Biochemist: The target is a Transposase IS200-like domain-containing protein from Bacteroidota.

Target sequence: MTTTHIPLEFESYYHIYNRGINRCDLFRESKDYKHFLRLYEKYIEPIADTFAWVLMPNHFHLLIRIKSEKEIGIYKNLNSDGAKDSVRFQTKPNGNLSESEGPDRVGIKKPNPTKHFSHLFNAYAKYINKKYQRTGSLFEHPFRRKRVEDETYLRTLVLYIHNNPIHHNFTDMAVDYPWSSYLTCISVKPTKLQKNEVIGWFDDEANFKFMHQQHVDFMKLEEWLDI

Starting minibinder: MEEEIERVKEKIEEVLERREEKGDNAEFFRQLRRIVRNTKRVSNLIFWLFILDLKINGKPDLALFKAIRGKDPEEALKRALEILDKL

In silico complex, binder last:
Amino acid sequence: MTTTHIPLEFESYYHIYNRGINRCDLFRESKDYKHFLRLYEKYIEPIADTFAWVLMPNHFHLLIRIKSEKEIGIYKNLNSDGAKDSVRFQTKPNGNLSESEGPDRVGIKKPNPTKHFSHLFNAYAKYINKKYQRTGSLFEHPFRRKRVEDETYLRTLVLYIHNNPIHHNFTDMAVDYPWSSYLTCISVKPTKLQKNEVIGWFDDEANFKFMHQQHVDFMKLEEWLDI
Amino acid sequence: MEEEIERVKEKIEEVLERREEKGDNAEFFRQLRRIVRNTKRVSNLIFWLFILDLKINGKPDLALFKAIRGKDPEEALKRALEILDKL
Repeated sequence: MTTTHIPLEFESYYHIYNRGINRCDLFRESKDYKHFLRLYEKYIEPIADTFAWVLMPNHFHLLIRIKSEKEIGIYKNLNSDGAKDSVRFQTKPNGNLSESEGPDRVGIKKPNPTKHFSHLFNAYAKYINKKYQRTGSLFEHPFRRKRVEDETYLRTLVLYIHNNPIHHNFTDMAVDYPWSSYLTCISVKPTKLQKNEVIGWFDDEANFKFMHQQHVDFMKLEEWLDI
Repeated sequence: MEEEIERVKEKIEEVLERREEKGDNAEFFRQLRRIVRNTKRVSNLIFWLFILDLKINGKPDLALFKAIRGKDPEEALKRALEILDKL
């Protein structure tokens, strides 16, 4: 189902994507990409595991799995600017201390993953509007979300996401585009990206790289993915 | 189940060997054959078959692949053999 209002259910995989209103650019310089990624860490990492992402000048794609309700745990209500306490819990190393505390100690609000995305988009739109002297909406509404229920779709989507910059003529090779998870997948540096699981979907890193070099018809991939 | 997996692998390898000998995209077919030999999961075999069909036909039978997507592994392998008979 590809409805734009489907719920983001716990433990389910989603293709999340959106575009600038009237195809406007979302990112104009490196600082904009970095700011979006920082807000993503603040608002989305507390409620989802990330498997693949790409930030293109006027659109983005994500492959995520919503965390279990237990993993998300109990966060204090977001204040009017949207995630201060949630970010604080997320940024603790080794840090699930708040999960051991139980509901009795804190006023309880159930996790709402869709609201976390709204906070991300609202915060980023504020940044862009202020920086570039814009008013009005930045993103098309509502953001697109598609539940992913099969592993062939997952693998195909990873290829699509990482090769999106090639398809749009920003680079000749996925390794040369700085704003995608491809570089993270092939790096030895520690990461919160679920790269070992992603690579395992292709059996190993050699197969992963090989499949990313196969530039199949991108329009056919979009048809398969219902994009 | 292991017997059905190996039967599908054998059929895929037969397709790949024919194409590997014919020239165009020979390196792709050679590498995919190596990958198929080492594949252990049904879902990966189905994915490799999808990529193969896309490469060969440019317009795979999406209805057929969508019909086996997310299915029980035994049913998926049975349908995979039907796809391979057409390649």

Structural biologist: The structures and outcomes here are all computed, not measured in an assay.

Biochemist: Does the binder mutant with R34→H, F47→R and L62→S outperform the starting sequence at binding?

Structural biologist: No, it is predicted to underperform badly, with no reliable pose. Originally, F47 packs against target R155 and F202, and L62 against target E223 and W224, while R34 has no steady contact. An arginine beside target R155 may be repelled, but the substitutions' effects can't be separated.

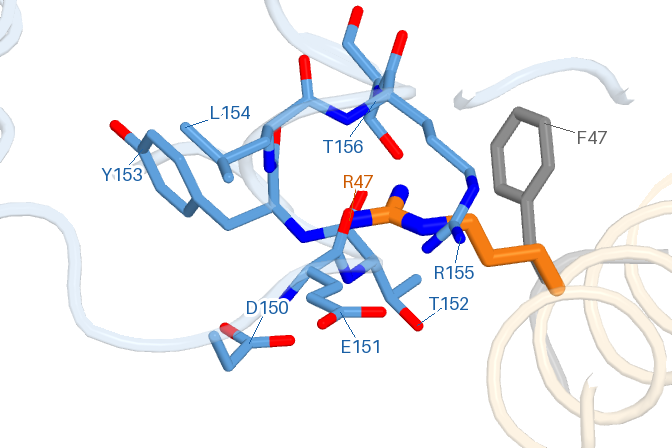
F47→R is overlaid on the earlier pose, with the old side chain gray, the new one orange and target residues D150 through T156 blue. The close-ups each come from a single predicted structure, whose polar contacts are dashed; some don't hold up in repeat predictions, and the text doesn't count them.

Biochemist: Do F28→H, K55→Q and K66→I improve complementarity at the interface?

Structural biologist: No, predicted binding worsens, and the binder's placement becomes uncertain. K55 only grazes target Q214, so likelier costs are losing F28's packing against target F210 and Q214, or K66's salt bridge to target D226.

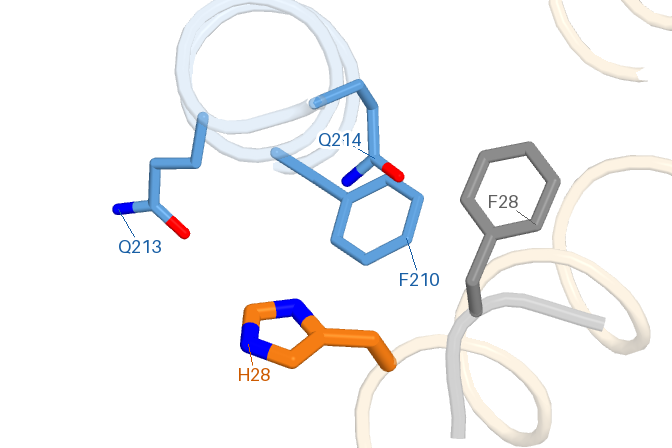
F28→H is shown with target F210, Q213 and Q214.

Biochemist: Tell me whether I35→V with S43→E affects binding.

Structural biologist: It seems to: modelled binding weakens sharply, leaving no dependable pose. I35 rests on target N207 and F210, and S43 hydrogen-bonds to target E151 and R155. Valine may fall short, or glutamate may crowd and repel E151.

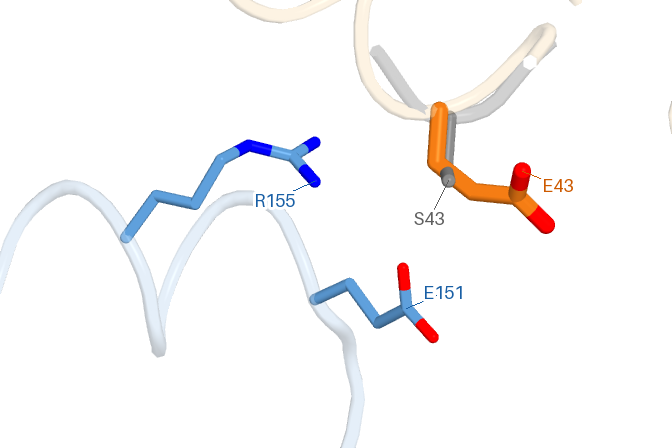
S43→E is shown with target E151 and R155.

Biochemist: True or false: the mutant with F28→Y and F47→L would outperform the parent sequence.

Structural biologist: False, it is expected to do far worse. Tyrosine adds a hydroxyl to the ring that meets target F210, and leucine removes the ring that meets target F202. Without a trustworthy pose, contacts can't say which matters.

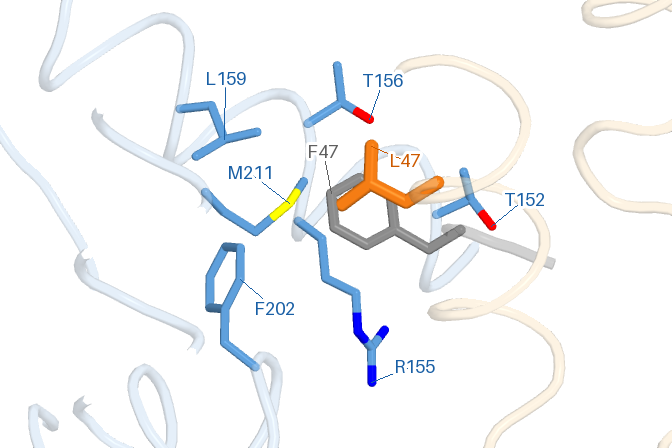
F47→L appears among target R155, T156, L159 and F202.

Biochemist: Does the mutant with Q31→K and I35→F outperform the parent sequence?

Structural biologist: No, it underperforms in the prediction. The pose shifts: both positions leave target F210 for target W224, which loses its packing with binder F65 and K66. Perhaps the new side chains fit the original site poorly.

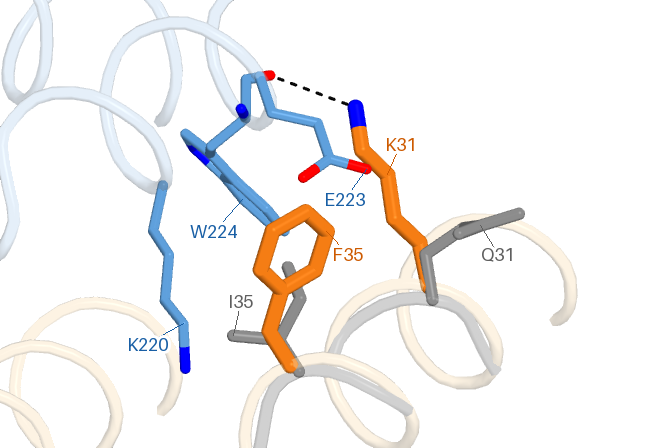
I35→F and Q31→K appear near target K220, E223 and W224, with the old binder overlaid on the new pose.

Biochemist: Does Q31→L alone improve complementarity?

Structural biologist: No, computed binding worsens. Leucine lies against target F210 just as glutamine does, so the contacts don't explain the loss.

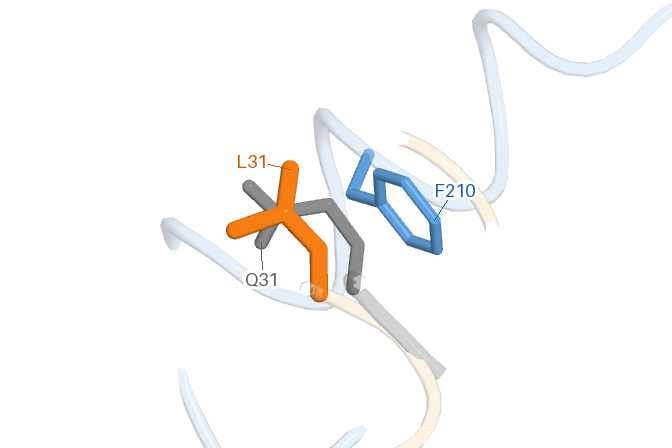
Q31→L is shown beside target F210.

Biochemist: Tell me whether W48→Y affects binding.

Structural biologist: It seems to: predicted binding improves greatly. Tryptophan packs against target F202 and M211. Tyrosine keeps the M211 contact and hydrogen-bonds to target D203 and the F202 backbone, suggesting that a smaller ring with a hydroxyl suits this partly polar spot. Binder T39 also gains a hydrogen bond to D203, though some packing on target K220 and W224 goes. This becomes the parent sequence.

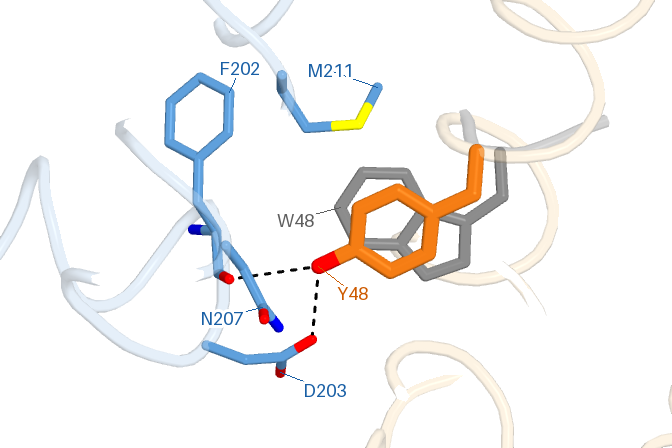
W48→Y is shown with target F202, D203, N207 and M211.

Biochemist: True or false: adding S43→Q, N44→T and F65→Y would beat that parent.

Structural biologist: False, it is predicted to fall far behind. Y65 still meets target W224, but Q43 only packs against target E151, without serine's hydrogen bonding. T44 still bonds to target R155, yet binder T39 and Y48 lose their bonds to target D203 and the F202 backbone, respectively. Disturbing this polar network is a plausible cause.

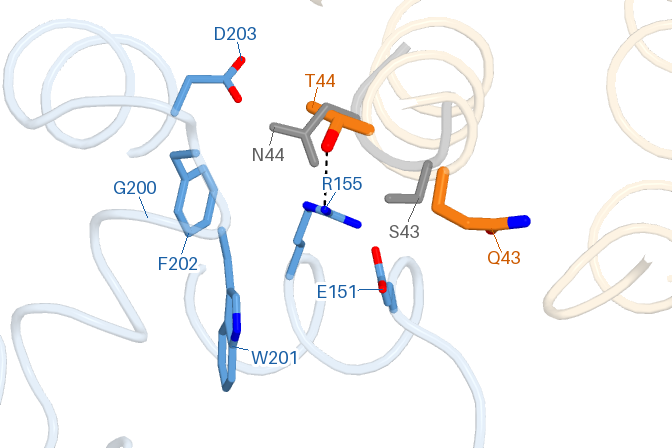
N44→T and S43→Q appear with target E151, R155 and G200 through D203.

Biochemist: Does the mutant with F28→A and F47→L outperform the parent sequence?

Structural biologist: No, its modelled binding is much weaker. Alanine hardly reaches target F210 and gives up target Q214. Leucine keeps target L159 and M211 but loses R155, T156 and F202. Both substitutions shrink the packing surface, so either could be responsible.

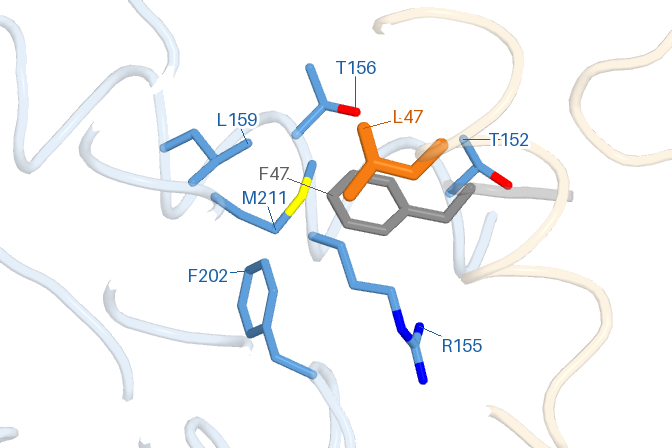
F47→L is shown with target R155, T156, L159, F202 and M211.

Biochemist: Does F47→M improve complementarity?

Structural biologist: No, predicted binding worsens greatly. Methionine holds target R155 and F202 but loses T156, L159 and M211, and binder Y48 loses its bond to the target backbone. As a lone substitution, it suggests that being hydrophobic isn't enough here: the site seems to need a broad, rigid ring.

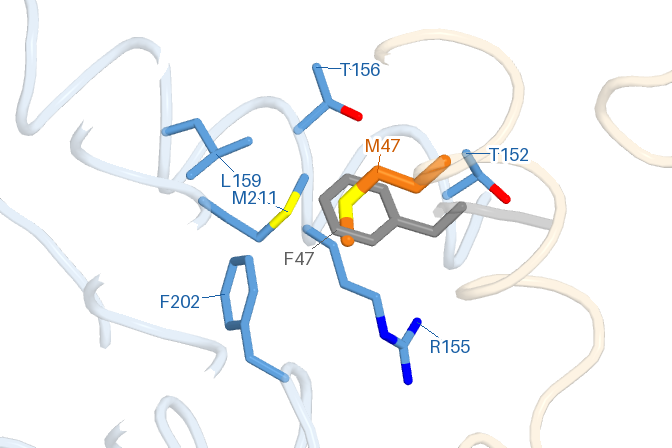
F47→M is shown with target R155, T156, L159, F202 and M211.

Biochemist: Tell me whether Q31→R with L62→F affects binding.

Structural biologist: It seems to: computed binding improves. Arginine preserves the packing against target F210 and adds a hydrogen bond to the backbone of target A206. L62 has no steady contact in the parent, whereas phenylalanine reaches target E223 and W224. Extra reach may help at either position, and both substitutions carry forward.

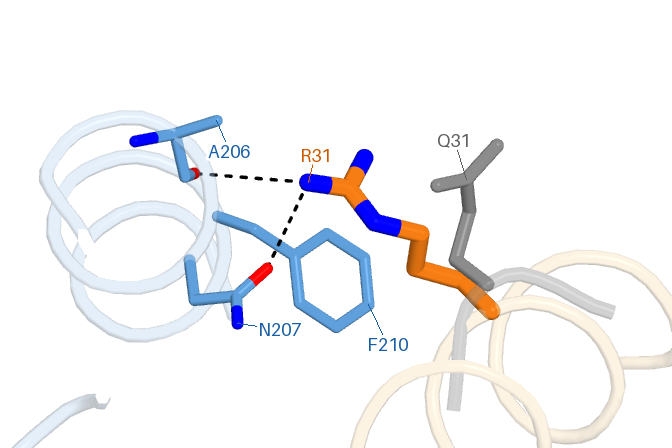
Q31→R is shown with target A206, N207 and F210.

Biochemist: True or false: the mutant with S43→D, G58→K and G70→N would outperform the parent sequence.

Structural biologist: True, it is predicted to outperform it. Aspartate turns serine's hydrogen bond with target R155 into a salt bridge, despite the like charge of target E151 nearby. N70 packs against E151, where glycine only brushed target E149. K58 loses glycine's backbone bond to target K220, but binder L54 gains one. No substitution can take sole credit, and all three join the parent sequence.

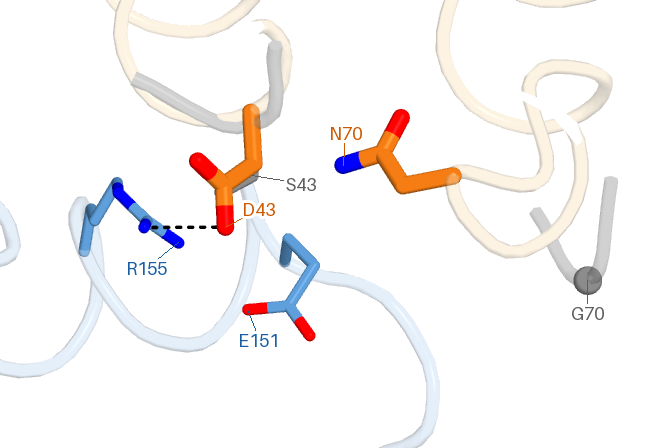
S43→D and G70→N appear with target E151 and R155.

Biochemist: Does the I51→Y mutant outperform this parent?

Structural biologist: No, they perform alike in the prediction. Isoleucine skims target L159, M211 and V216, while tyrosine packs against those and Q214. Binder F47 and F50 lose target T156, however, which may offset the gain. I51 stays.

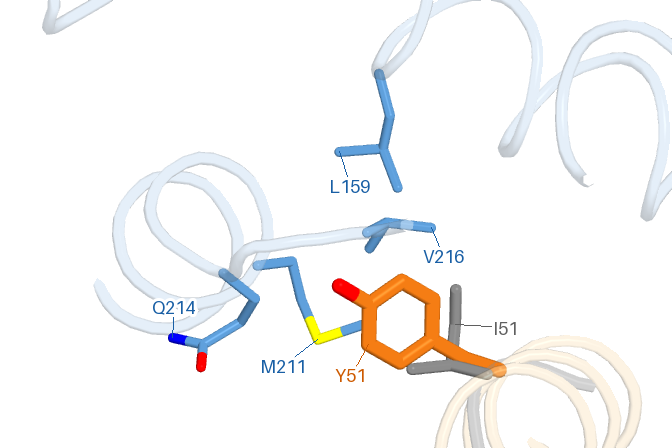
I51→Y is shown with target L159, M211, Q214 and V216.

Biochemist: Does pairing F50→N with I51→Y improve complementarity?

Structural biologist: No, modelled binding becomes far worse. F50 spans target T152, T156 and W224, while asparagine retains only W224. Since I51→Y alone is neutral, losing the ring at 50 is the likely cause.

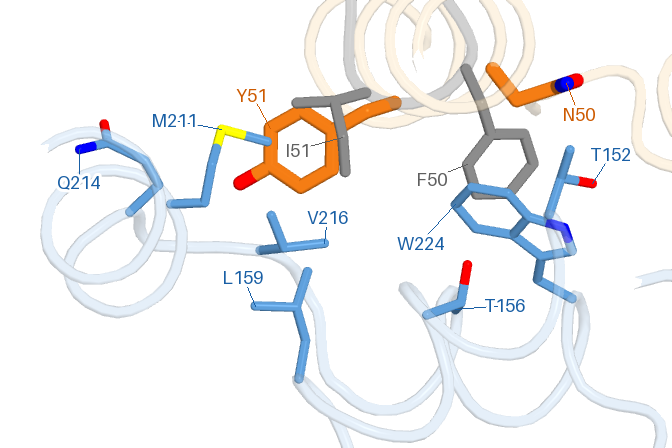
I51→Y and F50→N appear with target T152, T156, L159, M211 and W224.

Biochemist: Tell me whether F47→L, K58→L and P60→M together affect binding.

Structural biologist: They seem to: predicted binding weakens severely, and no convincing pose emerges. In the parent, P60 rests on target K220 and K58 just grazes it. I suspect the loss of F47, given the other mutants there, but this one doesn't isolate it.

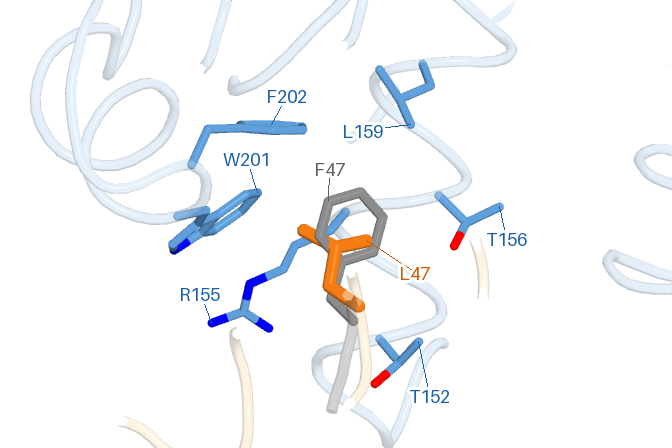
F47→L is shown with target R155, T156, L159, W201 and F202.

Biochemist: True or false: the mutant with N25→D and R79→Q would outperform the parent sequence.

Structural biologist: False, the two are expected to tie. Neither position touches the target steadily before or after, although binder F47 and F50 lose contact with target T156. The parent is kept.

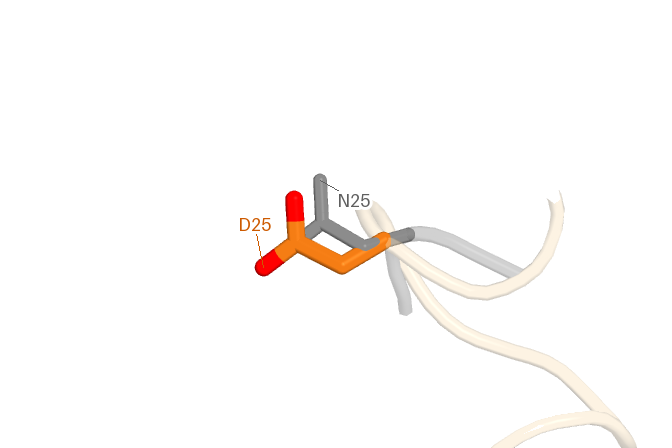
N25→D is shown with no target residue close enough to draw.

Biochemist: Which design is best overall?

Structural biologist: The one carrying Q31→R, S43→D, W48→Y, G58→K, L62→F and G70→N. It is predicted to bind far better than the start, with a confidently modelled interface.

Final sequence: MEEEIERVKEKIEEVLERREEKGDNAEFFRRLRRIVRNTKRVDNLIFYLFILDLKINKKPDFALFKAIRNKDPEEALKRALEILDKL

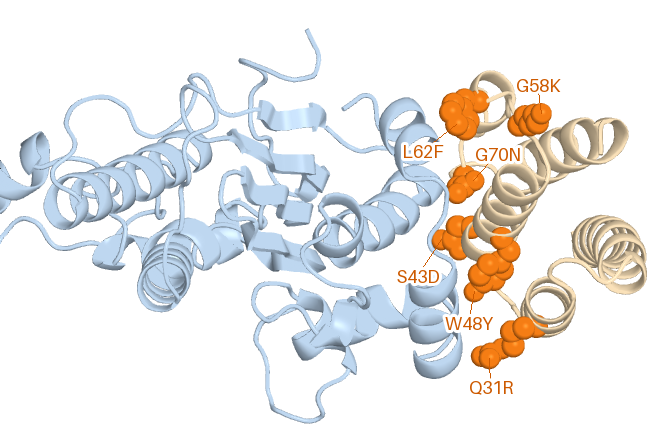
The final complex has the target in pale blue and the binder in pale orange, with side chains that differ from the start as orange spheres.

Biochemist: What does this target want from a binder?

Structural biologist: The predictions favor aromatic side chains on the binder's third helix: F47 against target R155, T156, L159 and F202, F50 across target T152, T156 and W224, and Y48 hydrogen-bonding to target D203 and the F202 backbone. Beside them, they favor short polar residues, with D43 and N44 engaging target R155.

On the flanks, binder F28, R31 and I35 cover target F210, while binder F62, F65 and K66 cover target W224. Those preferences, like the ones at 43 and 44, are less certain because they rest mostly on combined substitutions.

The predictions argue against removing the rings at 47 and 50 or putting leucine at 31. More tentatively, they disfavor replacing F28 or I35, or lengthening 43 to glutamate or glutamine. Extra contact alone, as with tyrosine at 51, need not improve predicted binding.